# Nanobody mutations against a LysR substrate-binding domain

An exposed β-strand beside a helix and loops poses a mixed chemical problem. A binder must replace water around backbone hydrogen-bonding groups while accommodating a surface on which nonpolar and charged side chains lie close together. Here that surface belonged to a LysR substrate-binding domain-containing protein from Pseudomonadota, and the binder was a 123-residue nanobody. Every structure and every gain, loss or neutral effect described here was estimated by computation, not measured.

Target sequence: MRLHPQIKIHISLTDSLVSLIDDHIDLAIRMGRLQSSSLVSRKLCDLQRLIVAAPSYVARFGTPATPQDLAAHNCLEWQGDHDQLNHWKFNIDGAEVEFIAQGNFRSSNGLTLFAMCTEGVGVMRMAEHMALPAIRAGRLVRLLTAFEPRDQTAIHALFRPERRLLPRVRNFVDYLAALFQHPPWLADE

Starting nanobody: QVQLVESGGGLVQAGGSLRLSCAASGSNISTGTQGWYRQAPGKERELVAAITIIGRTSYADSVKGRFTISRDNAKNTVYLQMNSLKPEDTAVYYCNFKHNFRWLSSDDERDYWGKGTPVTVSS

This is the structural model for those sequences.
């Protein structure tokens, strides 16, 4: 796949809505739930979020049996404007439940949170593209799986309506859709 | 249901101290976040101090170094120690409790508030 130099791409790795009002951006990649907007979206793939911790963490502090048990655990926090990232969603017997994560470590950097989680500092709600390889490598364990929410988090390509007819934008979105048909984090081998 | 009862307010001279208490019933304060807010006449309610389920505290800039939030889980009570009081600290002080765990399909259970305790700091 080749990028055309005239296409400006913005990638958002948060649940927050990315604004495309800036004329410099032709295409944005967003991970999260879409809000109502005038933007055209194309779903590239589903992306689940998992509750995880290092084996060393659970050996010291125990395994939470229910989402309510998280109140006794050190839950790694996002710092900054993205308060919703600290609202961990669960499903209990068909009902949607929210836990507000609180702990002794906060960061605005997702790789820092990932590193702290793998070092056994606390429990994290981690997107599966990061979590699944770490689980397969034995660096993390998946927790509270019986309570995982039904709501889908997905990766979307977002663009303004006037851009969807541009062949360069359409071709790049088609390339991304093809790549995400087999997301590398879901490959067992 | 959660009830919050503030006490310890009153009249105090500038430079003095007060200790506010908030006794909670109907829920264990260890399951959520507590805060102290204040509202002066003609002003909006503002956050003064908060304490999380793990004991992390935060303060408004206007009170840092003078006010201390704490709690006693055994007494189900949260405190605000107010030192070096100034006339601009005059307000009604409200205790707040937020559950960290909520059912999203029910009525919105956002916050629980006490009725408030007035604090007057005279010059």
């Amino acid at each position: 796949m080749r990028l055309h130099p005239q296409i400006k791409i913005h990638i958002s790795l948060t649940d927050s809505l990315v604004s495309l009002i800036d004329d410099h951006i032709d295409l944005a990649i967003r991970m999260g739930r879409l809000q109502s907007s005038s933007l055209v979206s194309r779903k590239l793939c589903d992306l689940q979020r998992l509750i995880v911790a290092a084996p060393s963490y659970v050996a010291r502090f125990g395994t939470p049996a229910t989402p309510q048990d998280l109140a006794a655990h050190n839950c790694l926090e996002w710092q900054g404007d993205h308060d919703q990232l600290n609202h961990w969603k669960f499903n209990i017997d068909g009902a949607e439940v929210e836990f507000i994560a609180q702990g002794n470590f906060r960061s605005s950097n997702g790789l820092t949170l990932f590193a702290m989680c793998t070092e056994g500092v606390g429990v994290m709600r981690m997107a599966e593209h990061m979590a699944l390889p770490a689980i397969r490598a034995g660096r993390l364990v998946r927790l509270l799986t019986a309570f995982e929410p039904r709501d889908q988090t997905a990766i979307h390509a977002l663009f303004r309506p006037e851009r969807r007819l541009l062949p360069r934008v359409r071709n790049f979105v088609d390339y991304l859709a093809a790549l995400f048909q087999h997301p590398p984090w879901l490959a067992d081998e | 249901q959660v009830q919050l009862v503030e006490s310890g307010g009153g009249l105090v001279q500038a430079g003095g101290s007060l200790r506010l208490s908030c006794a909670a019933s109907g829920s264990n304060i260890s399951t959520g976040t507590q805060g102290w807010y204040r509202q002066a006449p003609g002003k909006e309610r503002e956050l003064v101090a908060a304490i999380t389920i793990i004991g992390r505290t935060s303060y408004a800039d206007s009170v840092k170094g003078r006010f201390t939030i704490s709690r006693d889980n055994a007494k189900n009570t949260v405190y605000l120690q107010m030192n070096s009081l100034k006339p601009e600290d005059t307000a009604v002080y409200y205790c707040n409790f937020k559950h960290n765990f909520r059912w999203l399909s029910s009525d919105d259970e956002r916050d629980y508030w006490g009725k408030g305790t007035p604090v007057t700091v005279s010059s």

Residues are numbered sequentially along each chain, without an antibody numbering scheme. Each variant was made from, and compared with, the best design up to that point, called the parent sequence.

In the starting model, the nanobody's third complementarity-determining region (CDR3) ran along a target strand. Binder Asn100, Arg102 and Leu104 formed backbone hydrogen bonds with target Ile100, Glu98 and Glu96, respectively. CDR2 lay against target Ala71 and the loop beginning at Gln102.

## Trp103 to Arg

Mutating Trp103 to Arg in CDR3 was computed to be neutral, and the parent sequence was kept. The indole had covered target Ile92, Ala95 and Val97, whereas arginine packed only against Val97. The extra nonpolar coverage apparently contributed little.

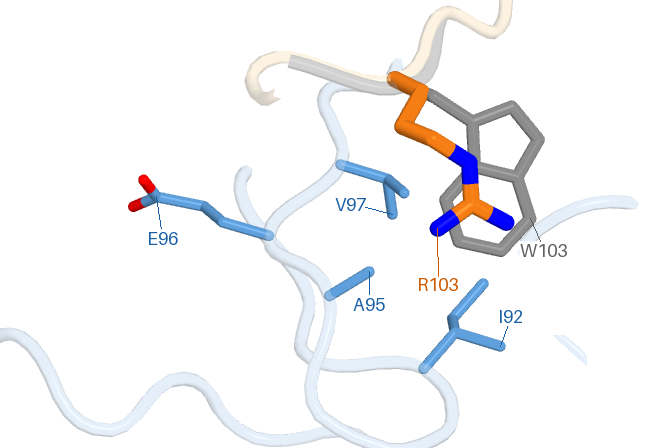
Trp103 to Arg, with the old side chain in gray, the new one in orange, and target Ile92, Ala95, Glu96 and Val97 in blue. Throughout, dashed lines are the polar contacts of just the one model drawn; the text follows the consensus of the predictions, so the two can differ.

## Ile53 to Leu, Arg56 to Leu, Phe101 to Tyr and Arg102 to Leu

Together, Ile53 to Leu and Arg56 to Leu in CDR2, with Phe101 to Tyr and Arg102 to Leu in CDR3, were computed to be unfavorable. No reliable binding geometry emerged. The mutations reshaped a side chain lying on target Ala71, removed the charge paired with target Glu77, added a hydroxyl to a ring beside target Val97 and Phe99, and altered a strand-pairing residue. None could be blamed individually.

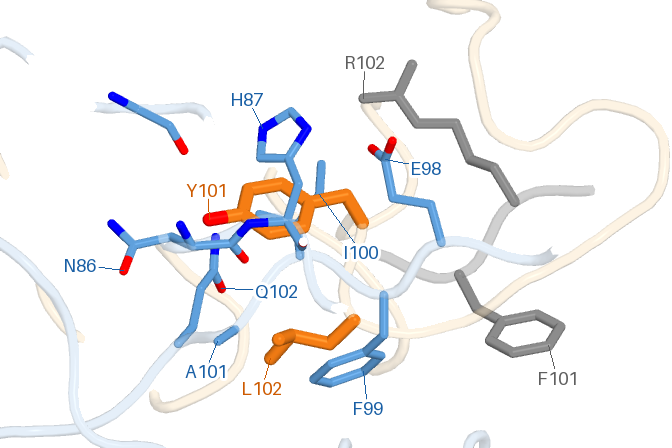
Phe101 to Tyr and Arg102 to Leu, overlaid on the parent's pose near target Glu98, Phe99 and Ile100.

## Thr52 to His

The computed effect of Thr52 to His in CDR2 was neutral. Histidine preserved the packing against target Gln102 and added a hydrogen bond to it. Such a bond may merely replace one with water, which could explain the lack of gain. Threonine was retained.

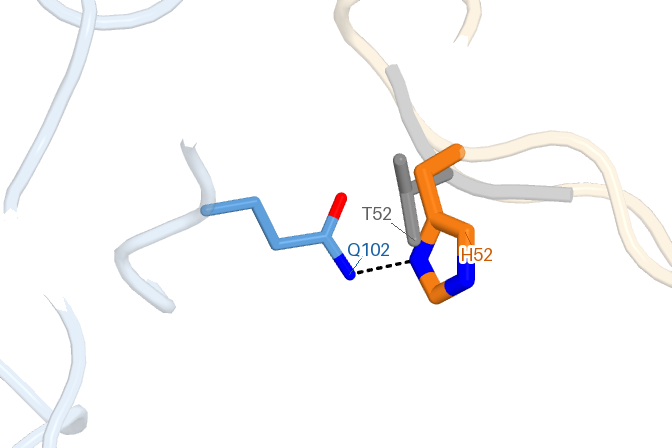
Thr52 to His beside target Gln102.

## Leu104 to Phe

Replacing Leu104 in CDR3 with Phe was computed to be unfavorable. Leucine had rested against target Lys89, Glu96, Val97 and Glu98 while its backbone paired with Glu96. The variant could not be placed with confidence. Even charged residues offer methylene groups for packing, and leucine may have fitted these better than a larger, rigid ring.

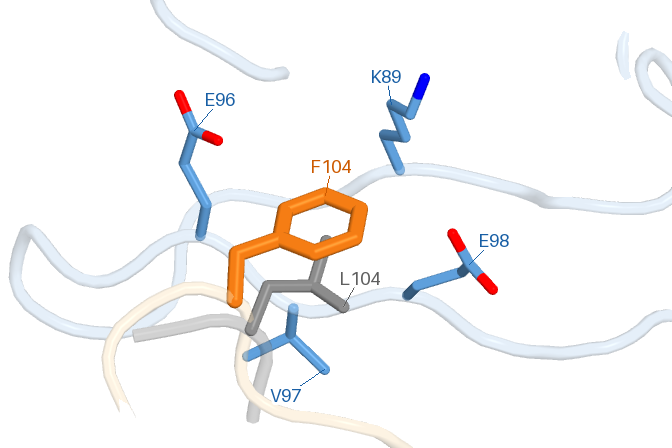
Leu104 to Phe among target Lys89, Glu96, Val97 and Glu98.

## Ile53 to Glu

Ile53 to Glu, in CDR2, was computed to be unfavorable. Isoleucine had packed against target Ala71 and Gln102, with a backbone hydrogen bond to the latter, but the variant's placement was uncertain. One plausible cost was stripping water from a carboxylate at a site offering no positive partner.

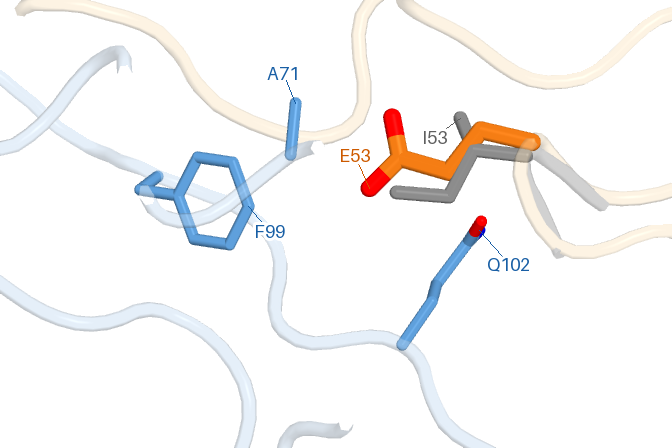
Ile53 to Glu, overlaid on the parent's pose near target Ala71, Phe99 and Gln102.

## Arg56 to Ser

Shortening Arg56 in CDR2 to Ser was computed to be neutral, so arginine stayed. It had formed a salt bridge with target Glu77 and a hydrogen bond to the Gly103 backbone, but it also lay against the like-charged target Arg106. Serine made no persistent contact. Attraction and repulsion may have roughly canceled in the parent sequence.

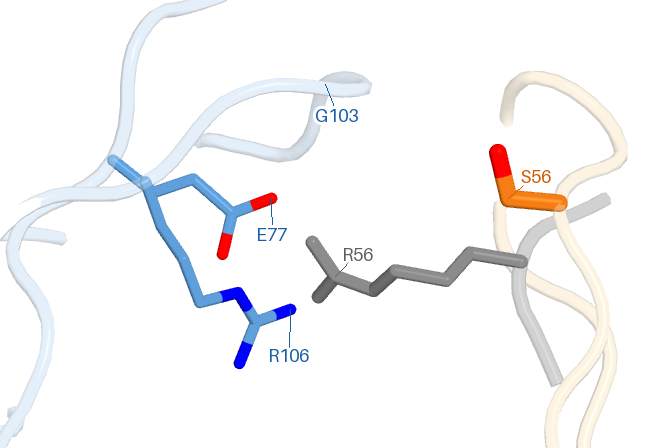
Arg56 to Ser near target Glu77, Gly103 and Arg106.

## Ile53 to Gln and Asn100 to Leu

Pairing Ile53 to Gln in CDR2 with Asn100 to Leu in CDR3 was computed to be favorable, and this variant became the parent sequence. Gln53 kept the packing against target Ala71 and hydrogen-bonded to the backbone of Ala71 and Gln102. Unlike glutamate, its neutral amide could donate hydrogen bonds.

Leu100 gave up asparagine's side-chain hydrogen bonds but preserved the strand pairing, and its packing extended from target Phe99 to Ile100 and Gln102. Elsewhere, binder Arg110 gained a salt bridge with target Glu98 and contact with Ile100, while binder Phe101 lost contact with Phe99. The benefit could not be divided between the two mutations.

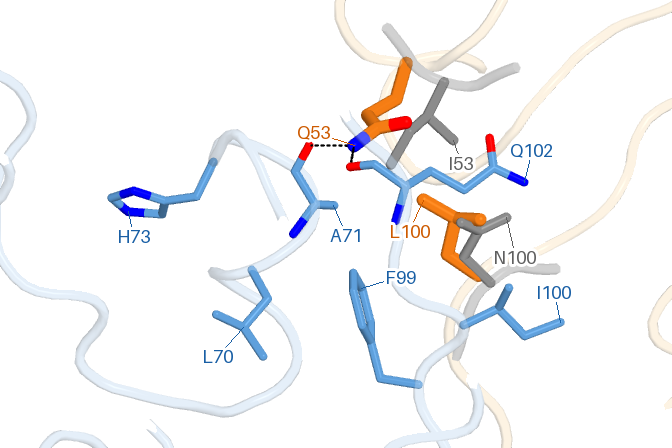
Asn100 to Leu and Ile53 to Gln near target Ala71, Phe99, Ile100 and Gln102.

## Ile54 to Leu

On its own, Ile54 to Leu in CDR2 was computed to be favorable and was carried forward. Packing shifted from target Gly103 and Asn104 to Ala72 and Asn74, at the end of the helix. Because the two side chains are isomers, the gain probably came from shape: leucine branches one carbon farther from the backbone.

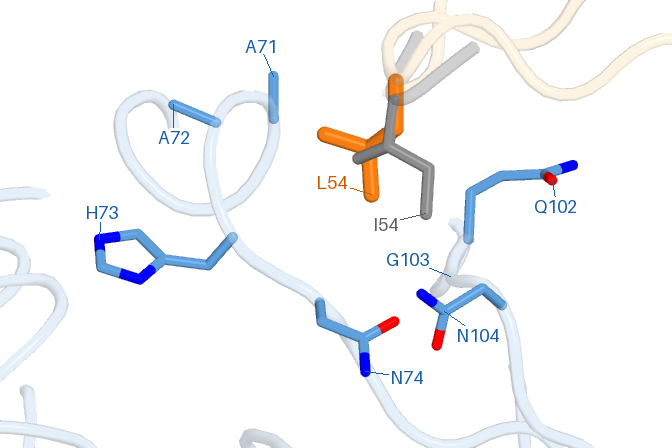
Ile54 to Leu with target Ala72, Asn74, Gly103 and Asn104.

## Leu54 to Arg, Leu100 to Ser, Phe101 to Tyr and Arg102 to Lys

A variant combining Leu54 to Arg in CDR2 with Leu100 to Ser, Phe101 to Tyr and Arg102 to Lys in CDR3 was computed to be strongly unfavorable. It yielded no dependable model of the complex. In the parent sequence, the leucines packed against the target's helix end and strand, Phe101 again touched target Phe99, and Arg102 now formed a salt bridge with target Glu98. Making three packing residues more polar probably hurt, although the individual effects were unresolved.

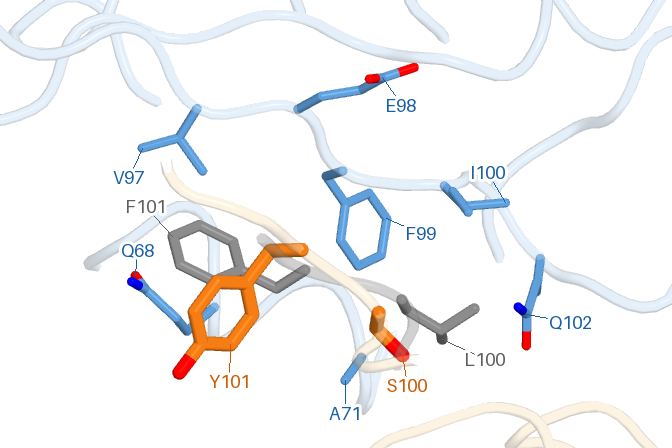
Phe101 to Tyr and Leu100 to Ser near target Gln68, Val97, Phe99 and Ile100.

## Thr31 to Leu, Gln53 to Thr, Trp103 to Arg and Ser105 to Asp

Thr31 to Leu in CDR1, Gln53 to Thr in CDR2, and Trp103 to Arg and Ser105 to Asp in CDR3 were jointly computed to be favorable. All four entered the parent sequence. Thr31 had only grazed target Ala71, whereas Leu31 packed against Gln68. The compact Thr53 retained both packing and hydrogen bonding at target Ala71, and it bonded to Gln102 through its backbone and its hydroxyl.

Arg103 surrendered tryptophan's packing and, like Asp105, only brushed the target around Ala95 and Glu96. Binder Leu54 gained target His73, binder Phe101 exchanged Ile92 for Pro67, and binder Leu104 lost Val97. The pattern suggested a closer fit toward the helix, but no single mutation could be credited.

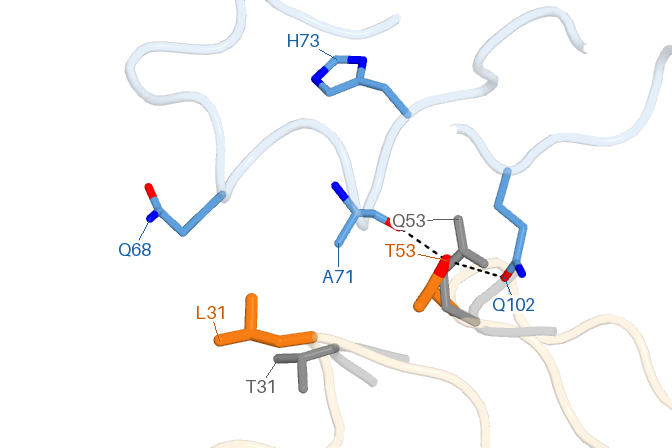
Gln53 to Thr and Thr31 to Leu near target Gln68, Ala71, His73 and Gln102.

## Arg56 to Thr

Arg56 to Thr in CDR2 was computed to make no appreciable difference and was not adopted. By this stage arginine only skimmed target Gly103 and Asn104, and threonine had no lasting contact. As with serine, the result suggested that this position contributed little.

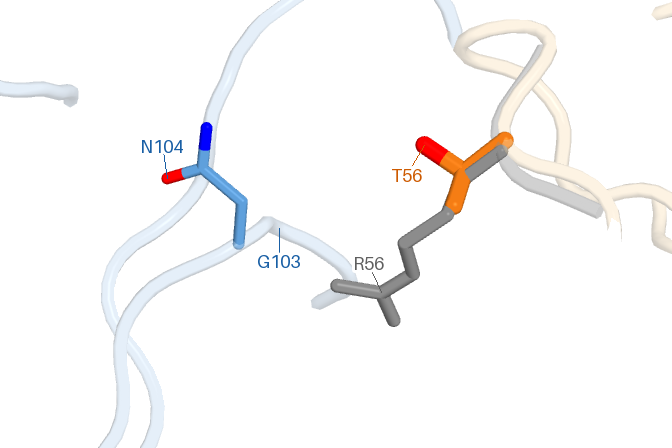
Arg56 to Thr near target Gly103 and Asn104.

## Leu54 to Val

Trimming Leu54 in CDR2 to Val was computed to be unfavorable. Leucine had spanned target Ala72, His73 and Asn74, but valine reached only Ala72. Valine, like the original isoleucine, branches at the β-carbon, so both comparisons suggested that the site rewarded bulk farther from the backbone.

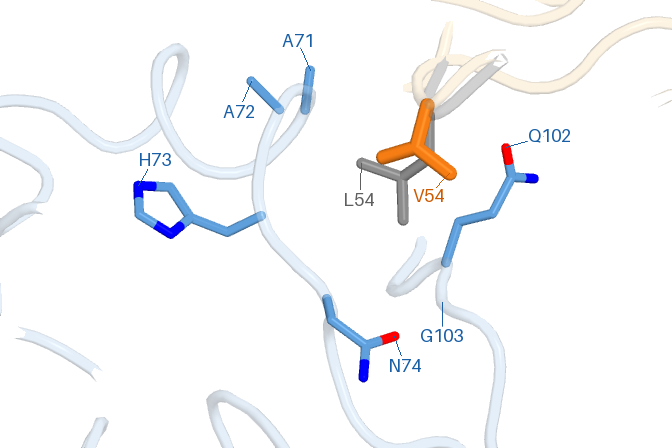
Leu54 to Val beside target Ala72, His73 and Asn74.

## Phe101 to Asn

The change from Phe101 to Asn in CDR3 was computed to be strongly unfavorable. The ring had bridged target Pro67 and Gln68 in the helix and Val97 and Phe99 in the strand. Asparagine kept only Gln68. Binder Leu31 also lost its contact with Gln68, while binder Leu100 gained one with Ala71. A small polar amide apparently could not fill this largely nonpolar space.

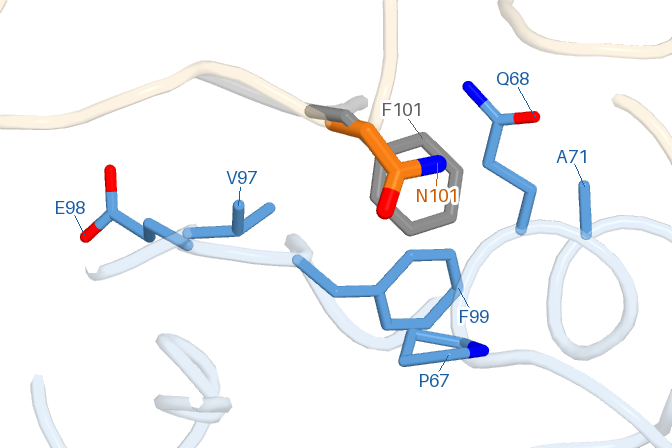
Phe101 to Asn among target Pro67, Gln68, Val97 and Phe99.

## Arg56 to Glu and Leu100 to Glu

Introducing both Arg56 to Glu in CDR2 and Leu100 to Glu in CDR3 was computed to be strongly unfavorable. No trustworthy pose resulted. Arg56 had been peripheral, whereas Leu100 had packed against target Phe99, Ile100 and Gln102. A carboxylate in that sheltered position was the likelier problem, though charge reversal at position 56 was never tested alone.

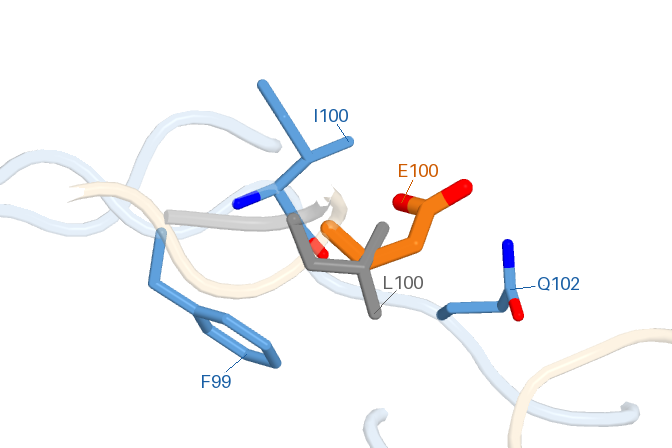
Leu100 to Glu, overlaid on the parent's pose beside target Phe99, Ile100 and Gln102.

## Leu100 to Trp

Enlarging Leu100 in CDR3 to Trp was computed to be strongly unfavorable, and the binder's position became uncertain. Hydrophobicity alone was therefore insufficient. The indole may have been too large to lie against target Phe99 and Ile100 while preserving the backbone pairing that leucine allowed.

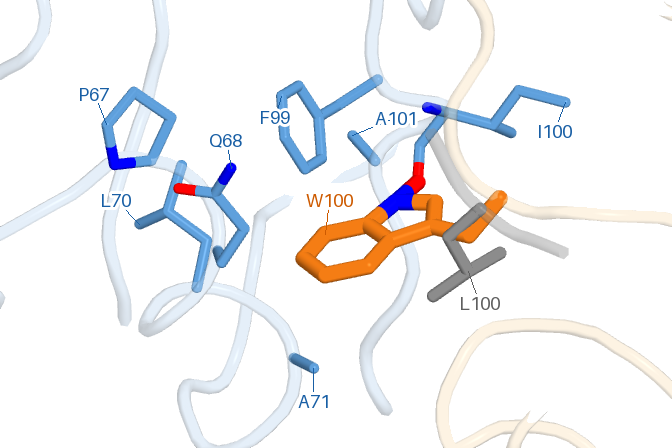
Leu100 to Trp near target Leu70, Ala71, Phe99 and Ile100.

## Leu54 to Pro

For Leu54 to Pro in CDR2, the computed effect was strongly unfavorable. Packing against target Ala72, His73 and Asn74 disappeared, leaving a glancing contact with Gln102. A hydrogen bond gained between binder Thr33 and target Gln102 did not compensate. Proline lacks leucine's reach, and its constrained backbone may also have distorted the loop.

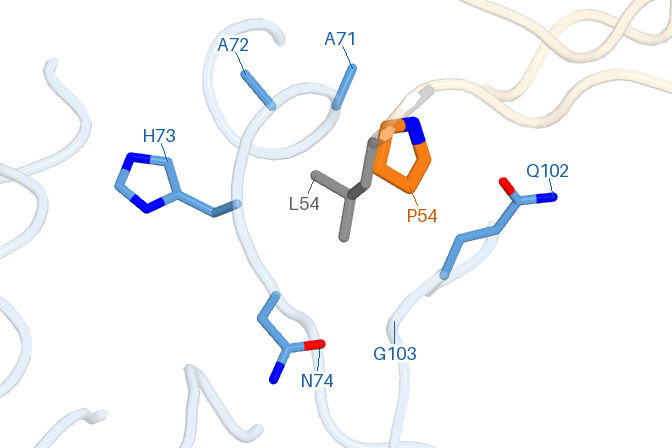
Leu54 to Pro near target Ala72, His73, Asn74 and Gln102.

## Leu100 to Ser

Alone, Leu100 to Ser in CDR3 was computed to be unfavorable. Serine kept the backbone hydrogen bond to target Ile100 and contact with Phe99, but no longer packed against Ile100 or Gln102. The salt bridge between binder Arg110 and target Glu98 was also lost. Strand pairing thus seemed to need support from a side chain large enough to cover the neighboring surface.

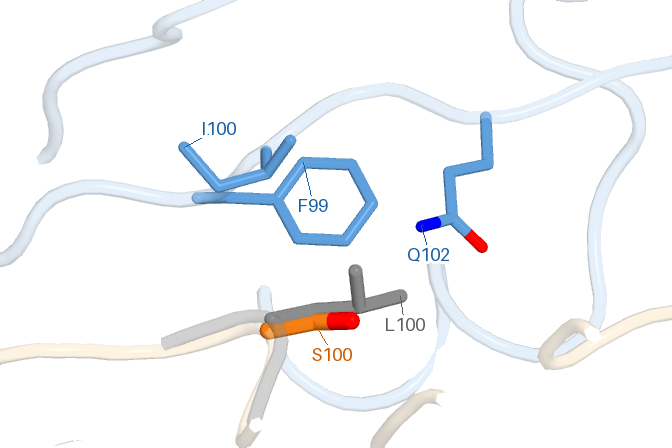
Leu100 to Ser beside target Phe99, Ile100 and Gln102.

## The final design and the target's preferences

The best design carried Thr31 to Leu, Ile53 to Thr, Ile54 to Leu, Asn100 to Leu, Trp103 to Arg and Ser105 to Asp. It was computed to be much more favorable than the starting nanobody, and its interface was predicted with confidence.

Final nanobody: QVQLVESGGGLVQAGGSLRLSCAASGSNISLGTQGWYRQAPGKERELVAAITTLGRTSYADSVKGRFTISRDNAKNTVYLQMNSLKPEDTAVYYCNFKHLFRRLDSDDERDYWGKGTPVTVSS

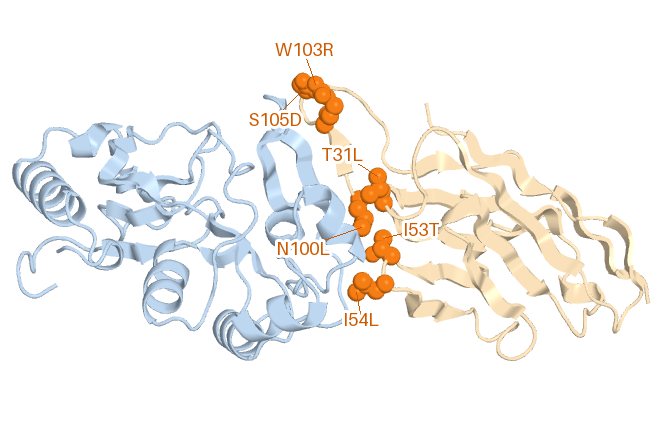
The final complex, with the target in pale blue, the binder in pale orange, and side chains that differ from the start as orange spheres.

The predictions favored a CDR3 that paired its backbone with target Glu96, Glu98 and Ile100 and supported this pairing with well-fitted nonpolar side chains. These were leucine at binder positions 100 and 104, and phenylalanine at 101 to bridge helix and strand. Binder Arg102 and Arg110 supplied modeled salt bridges to target Glu98, although neither was tested alone.

Toward the helix, the predictions favored leucine at binder position 54, reaching target Ala72, His73 and Asn74. The improved combinations also placed a neutral hydrogen-bond donor at 53, against target Ala71 and Gln102, and leucine at 31, against Gln68. Binder positions 52, 56 and 103 tolerated the single mutations tried.

The predictions argued against larger aromatic rings at binder positions 100 and 104, small polar residues at 100 and 101, valine or proline at 54, and negative charge at 53 and probably at 100.